# Reshaping a minibinder against UPF0102 protein AUK58_02385

The target is UPF0102 protein AUK58_02385, from Candidatus Moranbacteria.

Target sequence: MAKFFVQSLVGSLGEEIGCRYLREKGYKILTTNYCNTLGRRLGEIDIVAEKKKEIVFVEVKTRLGKKEDVIVPEANITKAKLHKLERIASCYLREKNCQTRTYYFDALAIIYDADIKKAFVRHLDHIFL

Starting binder sequence: QPVLSSSEAMKKFFELADRLDNGEGIDEVVPFNLTRGGVTEVETIDLRGISSAEAAAAIIKAAAKAIVAQAPIEEPQ

Predicted complex (target, then binder):
């Protein structure tokens, strides 16, 4: 339990840091941990947000570490992952009747330094065009 | 129900996590102080009448909120 609790906590830290970061940048948080409700489960989108009437689907990757450990994860997302994210996003858009809205995908790479209690965020805008 | 300080709440969350790991049902309400941007508000998690999985998720989320509430965010160059 303690080990799995800490691992789950890191993910939740990332989501909370991500939501706070996005709000400070003027985004409105629409949903967290969205899963499709119909058909076979496709997966999860960490954060769905909105800015300037555009919807952004945000992937969050979080680790404990130091400032120097922040990595830009562009090369680590496969074509298969992108295809899956598009399918989940389509489900969200249908469920919310937002199919005509402009949307895009972002990523947040987050390091939380537990020693100094500080978060380091790298925001990747418009990944996968 | 006494409102826990941030540090007291964190100790409580770990205690509850251990109790869940031991198979105990949790039937409590946990109010605690959460300070964000210099404003302190009472956050409450209600663990009554929910599954162990739901309780674990709620405790984890509350712990994450408490940790993040005062953590500075920096965009490294």
């Amino acid at each position: 339990m303690a080990k799995f609790f800490v691992q789950s906590l890191v993910g939740s830290l990332g989501e909370e840091i991500g939501c706070r970061y996005l709000r400070e940048k003027g985004y409105k948080i629409l949903t967290t941990n969205y899963c499709n409700t119909l058909g076979r489960r496709l997966g999860e989108i960490d954060i769905v947000a909105e800015k300037k009437k555009e919807i952004v689907f945000v992937e969050v990757k979080t680790r404990l570490g130091k400032k120097e450990d922040v990595i830009v994860p562009e090369a680590n997302i496969t074509k298969a992952k992108l295809h899956k994210l598009e399918r989940i996003a389509s489900c969200y858009l249908r469920e919310k009747n937002c199919q005509t809205r402009t949307y895009y995908f972002d990523a947040l790479a987050i390091i939380y330094d537990a020693d100094i209690k500080k978060a380091f965020v790298r925001h990747l805008d418009h990944i996968f065009l | 129900q006494p409102v826990l300080s941030s540090s007291e709440a964190m100790k409580k969350f770990f205690e509850l996590a251990d109790r869940l790991d031991n198979g105990e049902g949790i039937d409590e309400v946990v109010p605690f102080n959460l300070t964000r941007g210099g404003v302190t508000e009472v956050e409450t998690i209600d663990l009554r009448g929910i599954s162990s999985a739901e309780a674990a998720a709620a405790i984890i989320k509350a712990a994450a909120k408490a940790i993040v509430a005062q953590a500075p965010i920096e965009e490294p160059q």

All structures and binding effects described here are computed rather than measured, and would need experiments to confirm them.

## The binder's helices and C-terminal strand

Round 1 makes A64Y/E75K, which is predicted to give a poorer binder than the starting design, the initial running best. In binder helix 2, Ala64 nestles against target Ser12 and Leu13, whereas tyrosine meets target Glu16, and the pose shifts. In binder strand 3, Glu75 hydrogen-bonds to target Tyr21 and forms a salt bridge with target Lys25; lysine keeps neither interaction. The added bulk or the reversed charge could be responsible, and both substitutions are dropped.

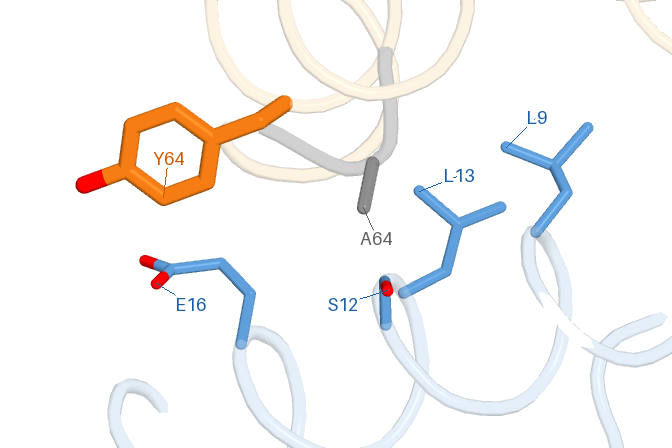
A64Y beside target Leu9, Ser12, Leu13 and Glu16, with the old side chain in gray, the new one in orange and target residues in blue. Only one of the repeated predictions is pictured each time, with dashes for its possible hydrogen bonds; the text goes by what most predictions agree on, which may be fewer bonds.

In round 2, the modeled complex suggests that F14Y/E74P loosens binding relative to the running best. Binder Glu74, in strand 3, forms salt bridges with target Lys67 and Lys118 and pairs its backbone with target Ala119 and Val121. Proline has neither a charge nor a backbone NH, and these bonds disappear. In helix 1, Tyr14 keeps the old contact with target Phe5 and adds target Met1. Disrupted strand pairing seems the likelier cause, though it is not tested alone. Neither substitution is kept.

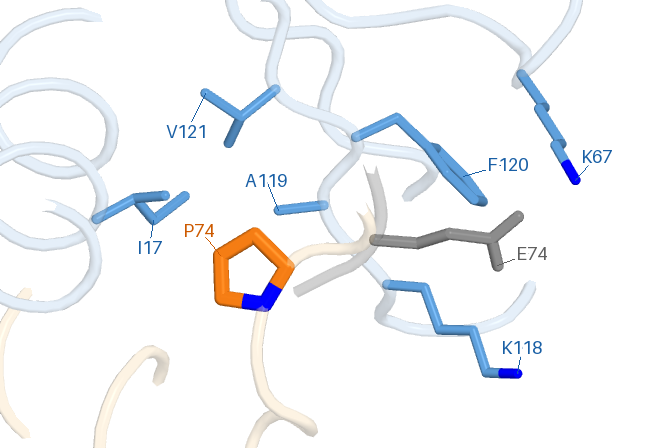
E74P with target Ile17, Lys67, Lys118, Ala119, Phe120 and Val121.

After I60V/A71E in round 3, the binder is expected to hold the target about as tightly as the running best does. Binder Glu71, in the loop after helix 2, retains alanine's backbone hydrogen bond to target Arg20 and gains a hydrogen bond to target Tyr112. In helix 2, Val60 trades target Phe5 and Ser8 for Leu9 as the binder repositions. Gains and losses may cancel, and the running best stands.

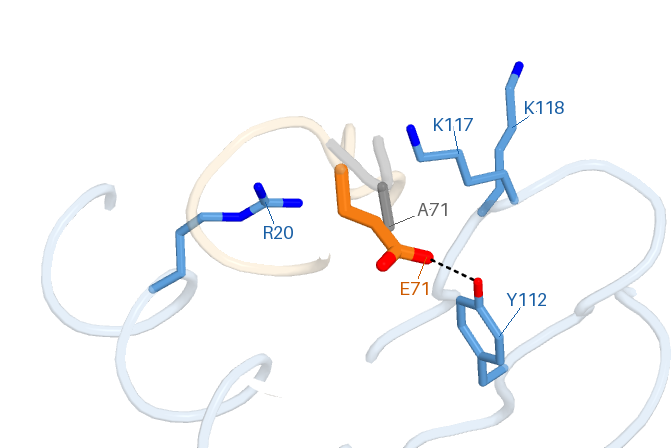
A71E with target Arg20, Tyr112, Lys117 and Lys118.

In round 4, computed scoring places I67M/E75Y below the running best. Binder Met67, in helix 2, touches target Leu9, Leu13 and Tyr112, just as isoleucine does. Binder Tyr75 stays against target Tyr21 and hydrogen-bonds to target Glu24, but gives up glutamate's hydrogen bond to Tyr21 and its salt bridge to target Lys25. The missing charge pair is a plausible cause, although methionine's flexibility could also contribute. The pair is set aside.

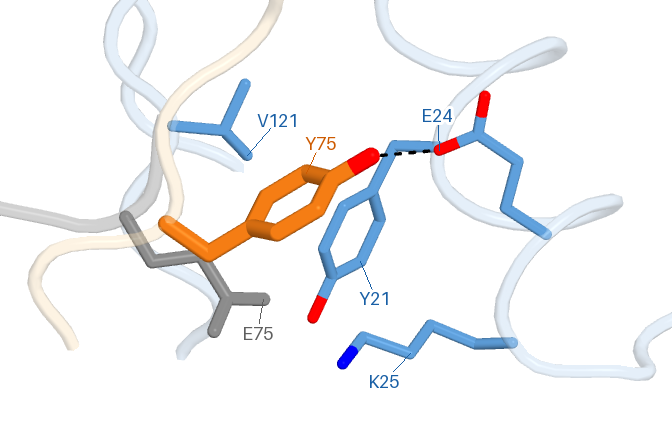
E75Y with target Tyr21, Glu24, Lys25 and Val121.

## Binder helix 1

Round 5 tries A17R, which is predicted to leave binding essentially unchanged from the running best. Either side chain at this helix 1 position rests against target Phe5. Nearby, binder Ile59 and Ile60 lose touch with that ring, while binder Ala63 gains target Leu9. The long arginine appears to be accommodated without finding a charged partner, and it is not adopted.

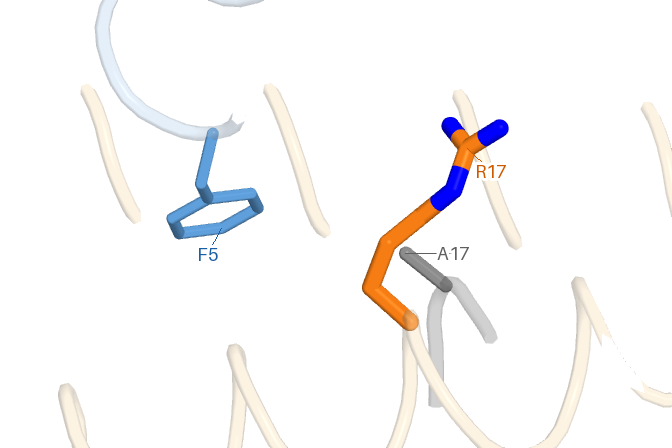
A17R beside target Phe5.

In round 6, the model suggests that L20K greatly loosens binding compared with the running best. Neither leucine nor lysine at this helix 1 position makes a lasting contact with the target, so the contacts do not explain the result. Leucine may help hold the binder's own fold together, a job poorly suited to a charged side chain. Binder Leu20 stays.

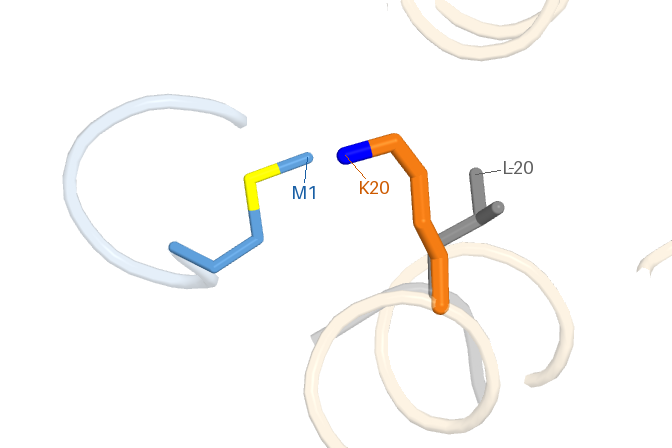
L20K and target Met1, with the old binder laid onto the new pose.

## Binder strand 3 and the target's N-terminal helix

After I73W in round 7, the binder is predicted to grip more loosely than the running best. Binder Ile73, in strand 3, fits among target Ile17, Arg20, Tyr21 and Val121, where a target helix meets a strand. Tryptophan keeps only Tyr21 of these, reaching instead to target Ala119 and hydrogen-bonding to target Glu24. The broad ring probably suits this recess less well than a compact, branched side chain, and isoleucine is retained.

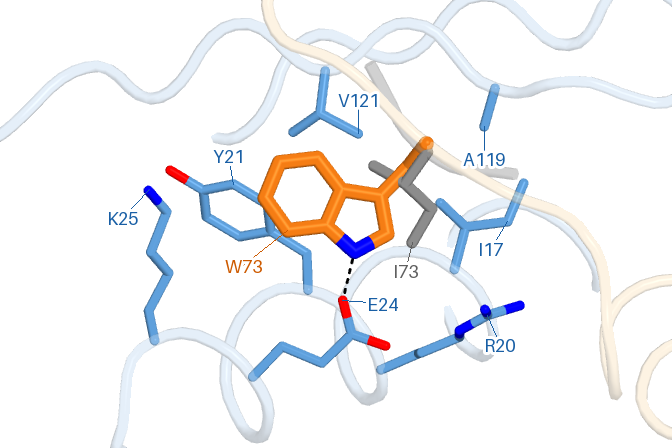
I73W among target Ile17, Arg20, Tyr21, Glu24, Ala119 and Val121.

In round 8, computed scoring puts D21E/A63L above the running best. In binder helix 1, Asp21 only grazes target Met1, while the longer glutamate settles against it. In helix 2, Ala63 scarcely reaches target Leu9, while leucine engages both Leu9 and target Phe5, although binder Ile59 loses Phe5. Both substitutions appear to close gaps at the target's nonpolar N-terminal end, and their contributions cannot be separated. Both enter the running best.

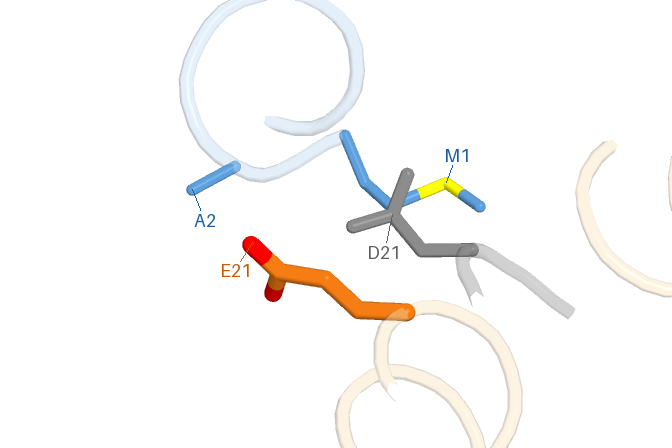
D21E beside target Met1 and Ala2.

Round 9 makes E75R, which is predicted to yield a poorer binder than the running best. Arginine loses the hydrogen bond to target Tyr21 and the salt bridge to target Lys25, and merely brushes target Val121. Because binder position 75 changes alone here, this supports what rounds 1 and 4 could only suggest: an acidic side chain seems to suit the neighboring target lysine. Glutamate remains.

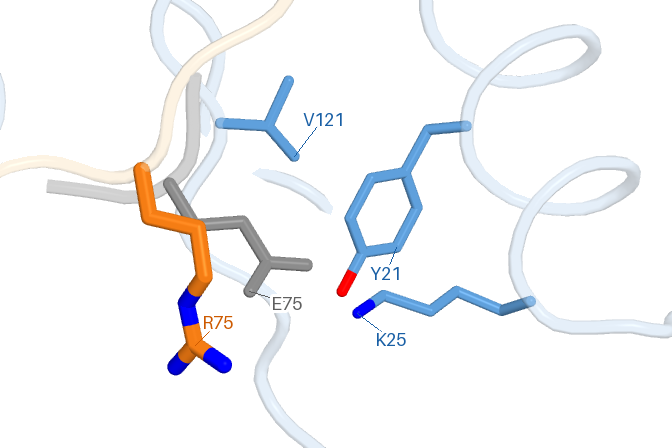
E75R with target Tyr21, Lys25 and Val121.

In round 10, the modeled complex indicates that P72L/I73W weakens binding versus the running best. In strand 3, binder Leu72 keeps proline's backbone bond to target Ala119 and adds one to target Lys117. Tryptophan now preserves isoleucine's partners, but binder Glu75 loses its hydrogen bond to target Tyr21 and lies near the like charge of target Glu24. The ring may be fitting at its neighbors' expense, consistent with round 7. Neither substitution is carried forward.

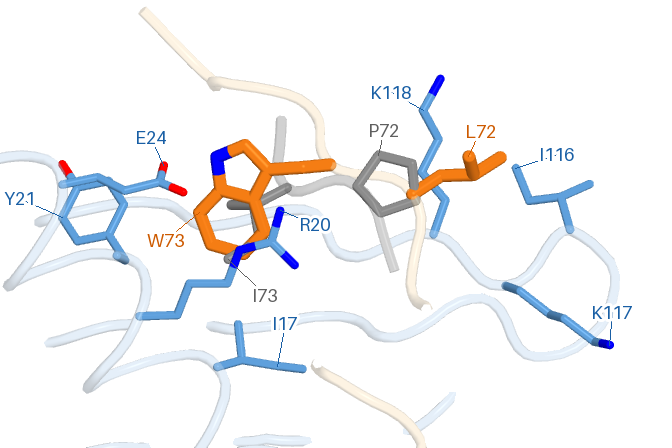
P72L/I73W with target Ile17, Arg20, Tyr21, Glu24, Lys117 and Lys118.

After P76V in round 11, the binder is expected to hold on more tightly than the running best. In that design, binder Pro76, just past strand 3, contacts only target Val70. Valine also reaches target Lys67 and Phe120 and forms a backbone hydrogen bond with target Val121. It supplies the NH that proline lacks and favors an extended backbone, so it probably prolongs the strand pairing. P76V joins the running best.

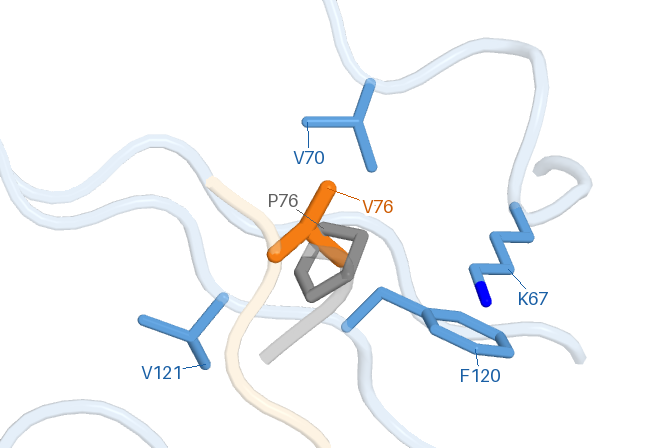
P76V with target Lys67, Val70, Phe120 and Val121.

In round 12, the prediction for E21N/A64F falls far below the running best. Binder Glu21 lies against target Met1 and Ala2 and hydrogen-bonds to the Ala2 backbone; the shorter asparagine only skims target Ala2 through Phe5. Binder Phe64 contacts target Leu9 and Leu13 instead of Ser12 and Leu13. As in round 1, an aromatic ring at this position comes with a shifted pose, which hints at crowding, though the lost hydrogen bond may matter too. Both are discarded.

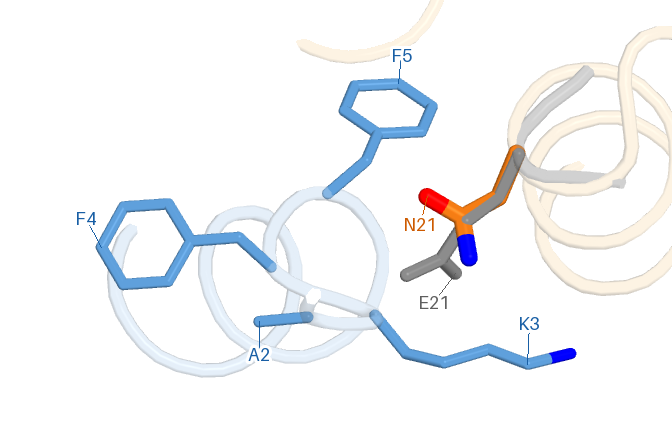
E21N with target Ala2, Lys3, Phe4 and Phe5, the old binder overlaid on the new pose.

Round 13 introduces Q70L/P72E, which is predicted to make a better binder than the running best. At the end of binder helix 2, Gln70 has no consistent target partner, and leucine makes only glancing contact with target Lys117. Binder Glu72 keeps proline's contacts with target Lys118 and Ala119 and adds a backbone hydrogen bond to Lys117. Freeing another backbone NH may help, but Leu72 makes the same bond in the unfavorable pair of round 10, and neither substitution is tested alone. Both are carried forward.

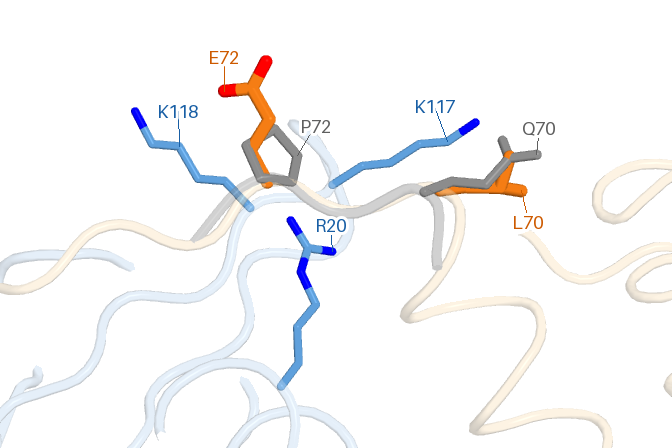
Q70L/P72E with target Arg20, Lys117 and Lys118.

## Along binder helix 2

In round 14, the model suggests that I60V/K65M does not appreciably change binding from the running best. Binder Val60 keeps target Phe5 and Ser8 but no longer reaches Leu9. Binder Met65 lies against target Glu16 as lysine does, which suggests that a positive charge is not essential there. The running best stays as it is.

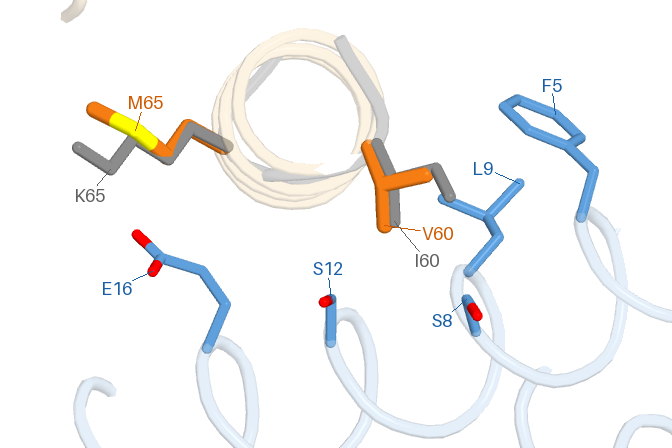
I60V/K65M with target Phe5, Ser8, Leu9, Ser12 and Glu16.

After E54A in round 15, the predicted hold on the target is about as tight as that of the running best. Neither side chain at this helix 2 position steadily engages the target. Elsewhere, binder Phe14 loses its contact with target Met1 at no evident cost. The glutamate seems to contribute little to binding, and the substitution is not taken up.

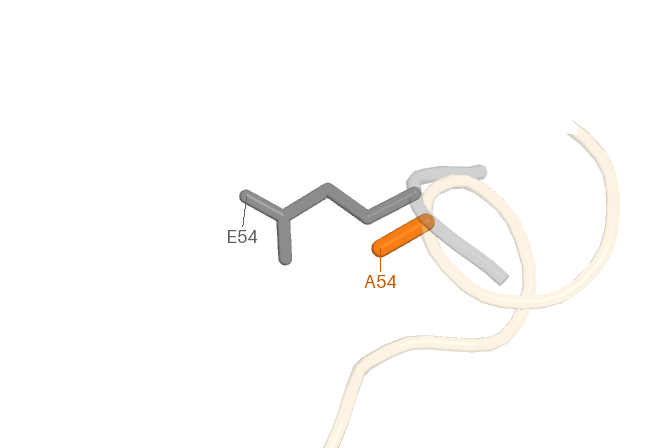
E54A, with no target residue near enough to be drawn.

In round 16, computed scoring places K65R/A66L level with the running best. Binder Arg65 takes over lysine's contact with target Glu16, while binder position 66 stays out of the interface as either alanine or leucine. Binder Leu63 loses target Leu9. The extra nonpolar surface presumably offers little without a partner to bury it against, and neither substitution is kept.

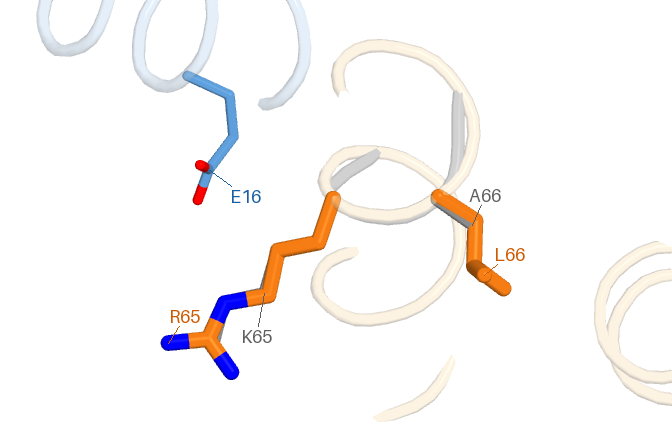
K65R/A66L near target Glu16.

Round 17 makes F14L/A64L, which is predicted to give a much poorer binder than the running best. In helix 1, Phe14 rests on target Met1, whereas leucine only grazes target Ala2. Binder Leu64 still touches target Ser12 and Leu13, but its neighbors Ile60, Lys65 and Ile67 lose target Ser8, Glu16 and Leu9, respectively. The larger side chain may wedge the helices apart, although losing the aromatic ring could share the blame. Both are rejected.

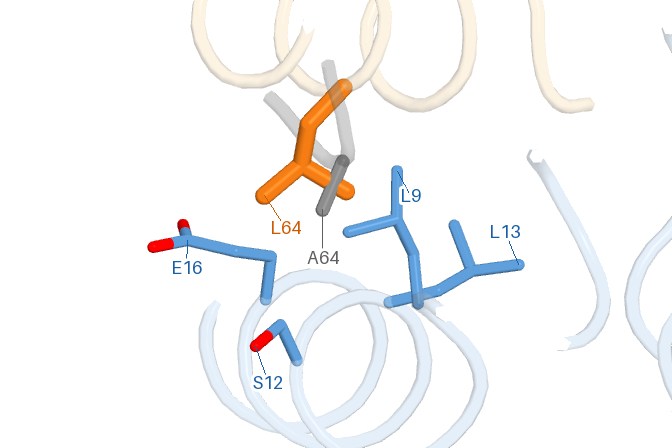
A64L with target Leu9, Ser12, Leu13 and Glu16.

In round 18, modeling suggests that L63E/A64P sharply loosens binding relative to the running best. Beforehand, binder Leu63 covers target Phe5 and Leu9, and binder Ala64 meets target Ser12 and Leu13. The variant cannot be placed reliably on the target, so there are no new contacts to interpret. A charge facing a nonpolar patch and a proline within a helix are both plausible causes. The running best is retained.

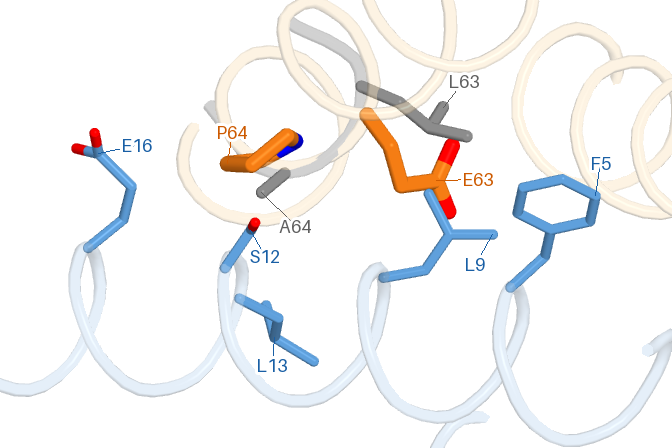
L63E/A64P with target Phe5, Leu9, Ser12, Leu13 and Glu16.

After K65R alone in round 19, the binder is expected to hold on about as tightly as the running best. Arginine lies against target Glu16, as lysine and methionine do. This binder position seems to accept several long side chains, and lysine stays.

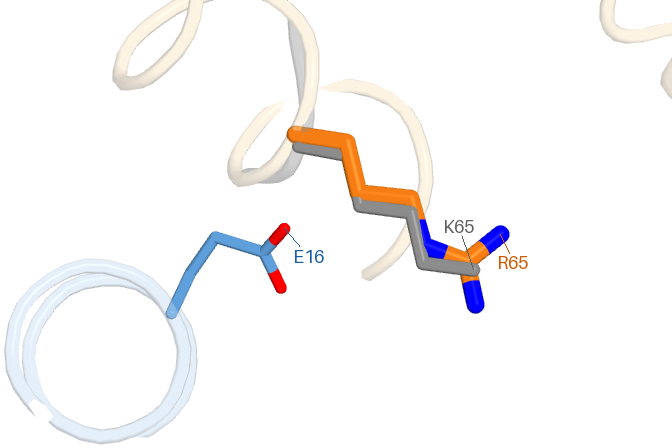
K65R beside target Glu16.

## The whole interface

The overall best design emerges from round 13 and carries D21E/A63L/Q70L/P72E/P76V. It is predicted to bind far better than the starting design, and its interface is modeled with confidence.

Final binder sequence: QPVLSSSEAMKKFFELADRLENGEGIDEVVPFNLTRGGVTEVETIDLRGISSAEAAAAIIKALAKAIVALAEIEEVQ

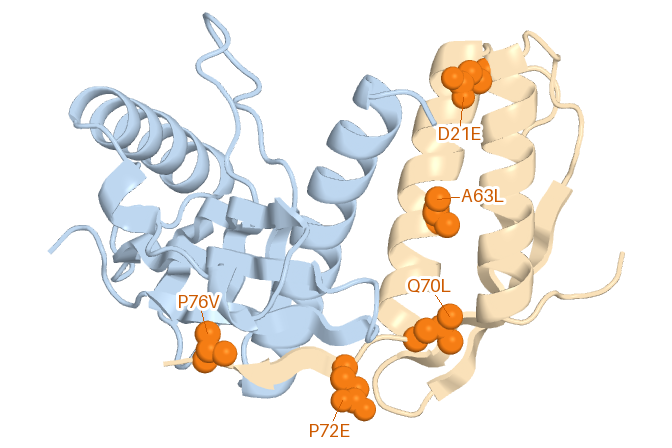
The whole final complex, with the target in pale blue, the binder in pale orange and side chains that differ from the start as orange spheres.

The predictions favor a binder that lays a nonpolar helical face along target Phe5, Leu9, Leu13 and Ile17. Binder Ile60, Leu63, Ile67 and Val68 provide that face, with a small Ala64 where the helices approach closely. Binder Phe14, Ala17 and Glu21 cover the target's N-terminal end, and binder Arg36 forms a salt bridge with target Glu16.

They also favor a binder strand whose backbone pairs with target Lys117, Ala119 and Val121. The preferred design has no proline at positions 72, 74 or 76. It uses compact nonpolar side chains at Ile73 and Val76, and acidic ones at Glu74, facing target Lys67 and Lys118, and Glu75, facing target Tyr21 and Lys25.

Binder positions 17, 54, 60, 65, 66 and 71 appear to tolerate the substitutions tried, without gain. Single substitutions argue against lysine at 20, tryptophan at 73 and a positive charge at 75. With less certainty, because the evidence comes from pairs, the predictions also disfavor bulk or proline at 64, a charge at 63 and proline at 74.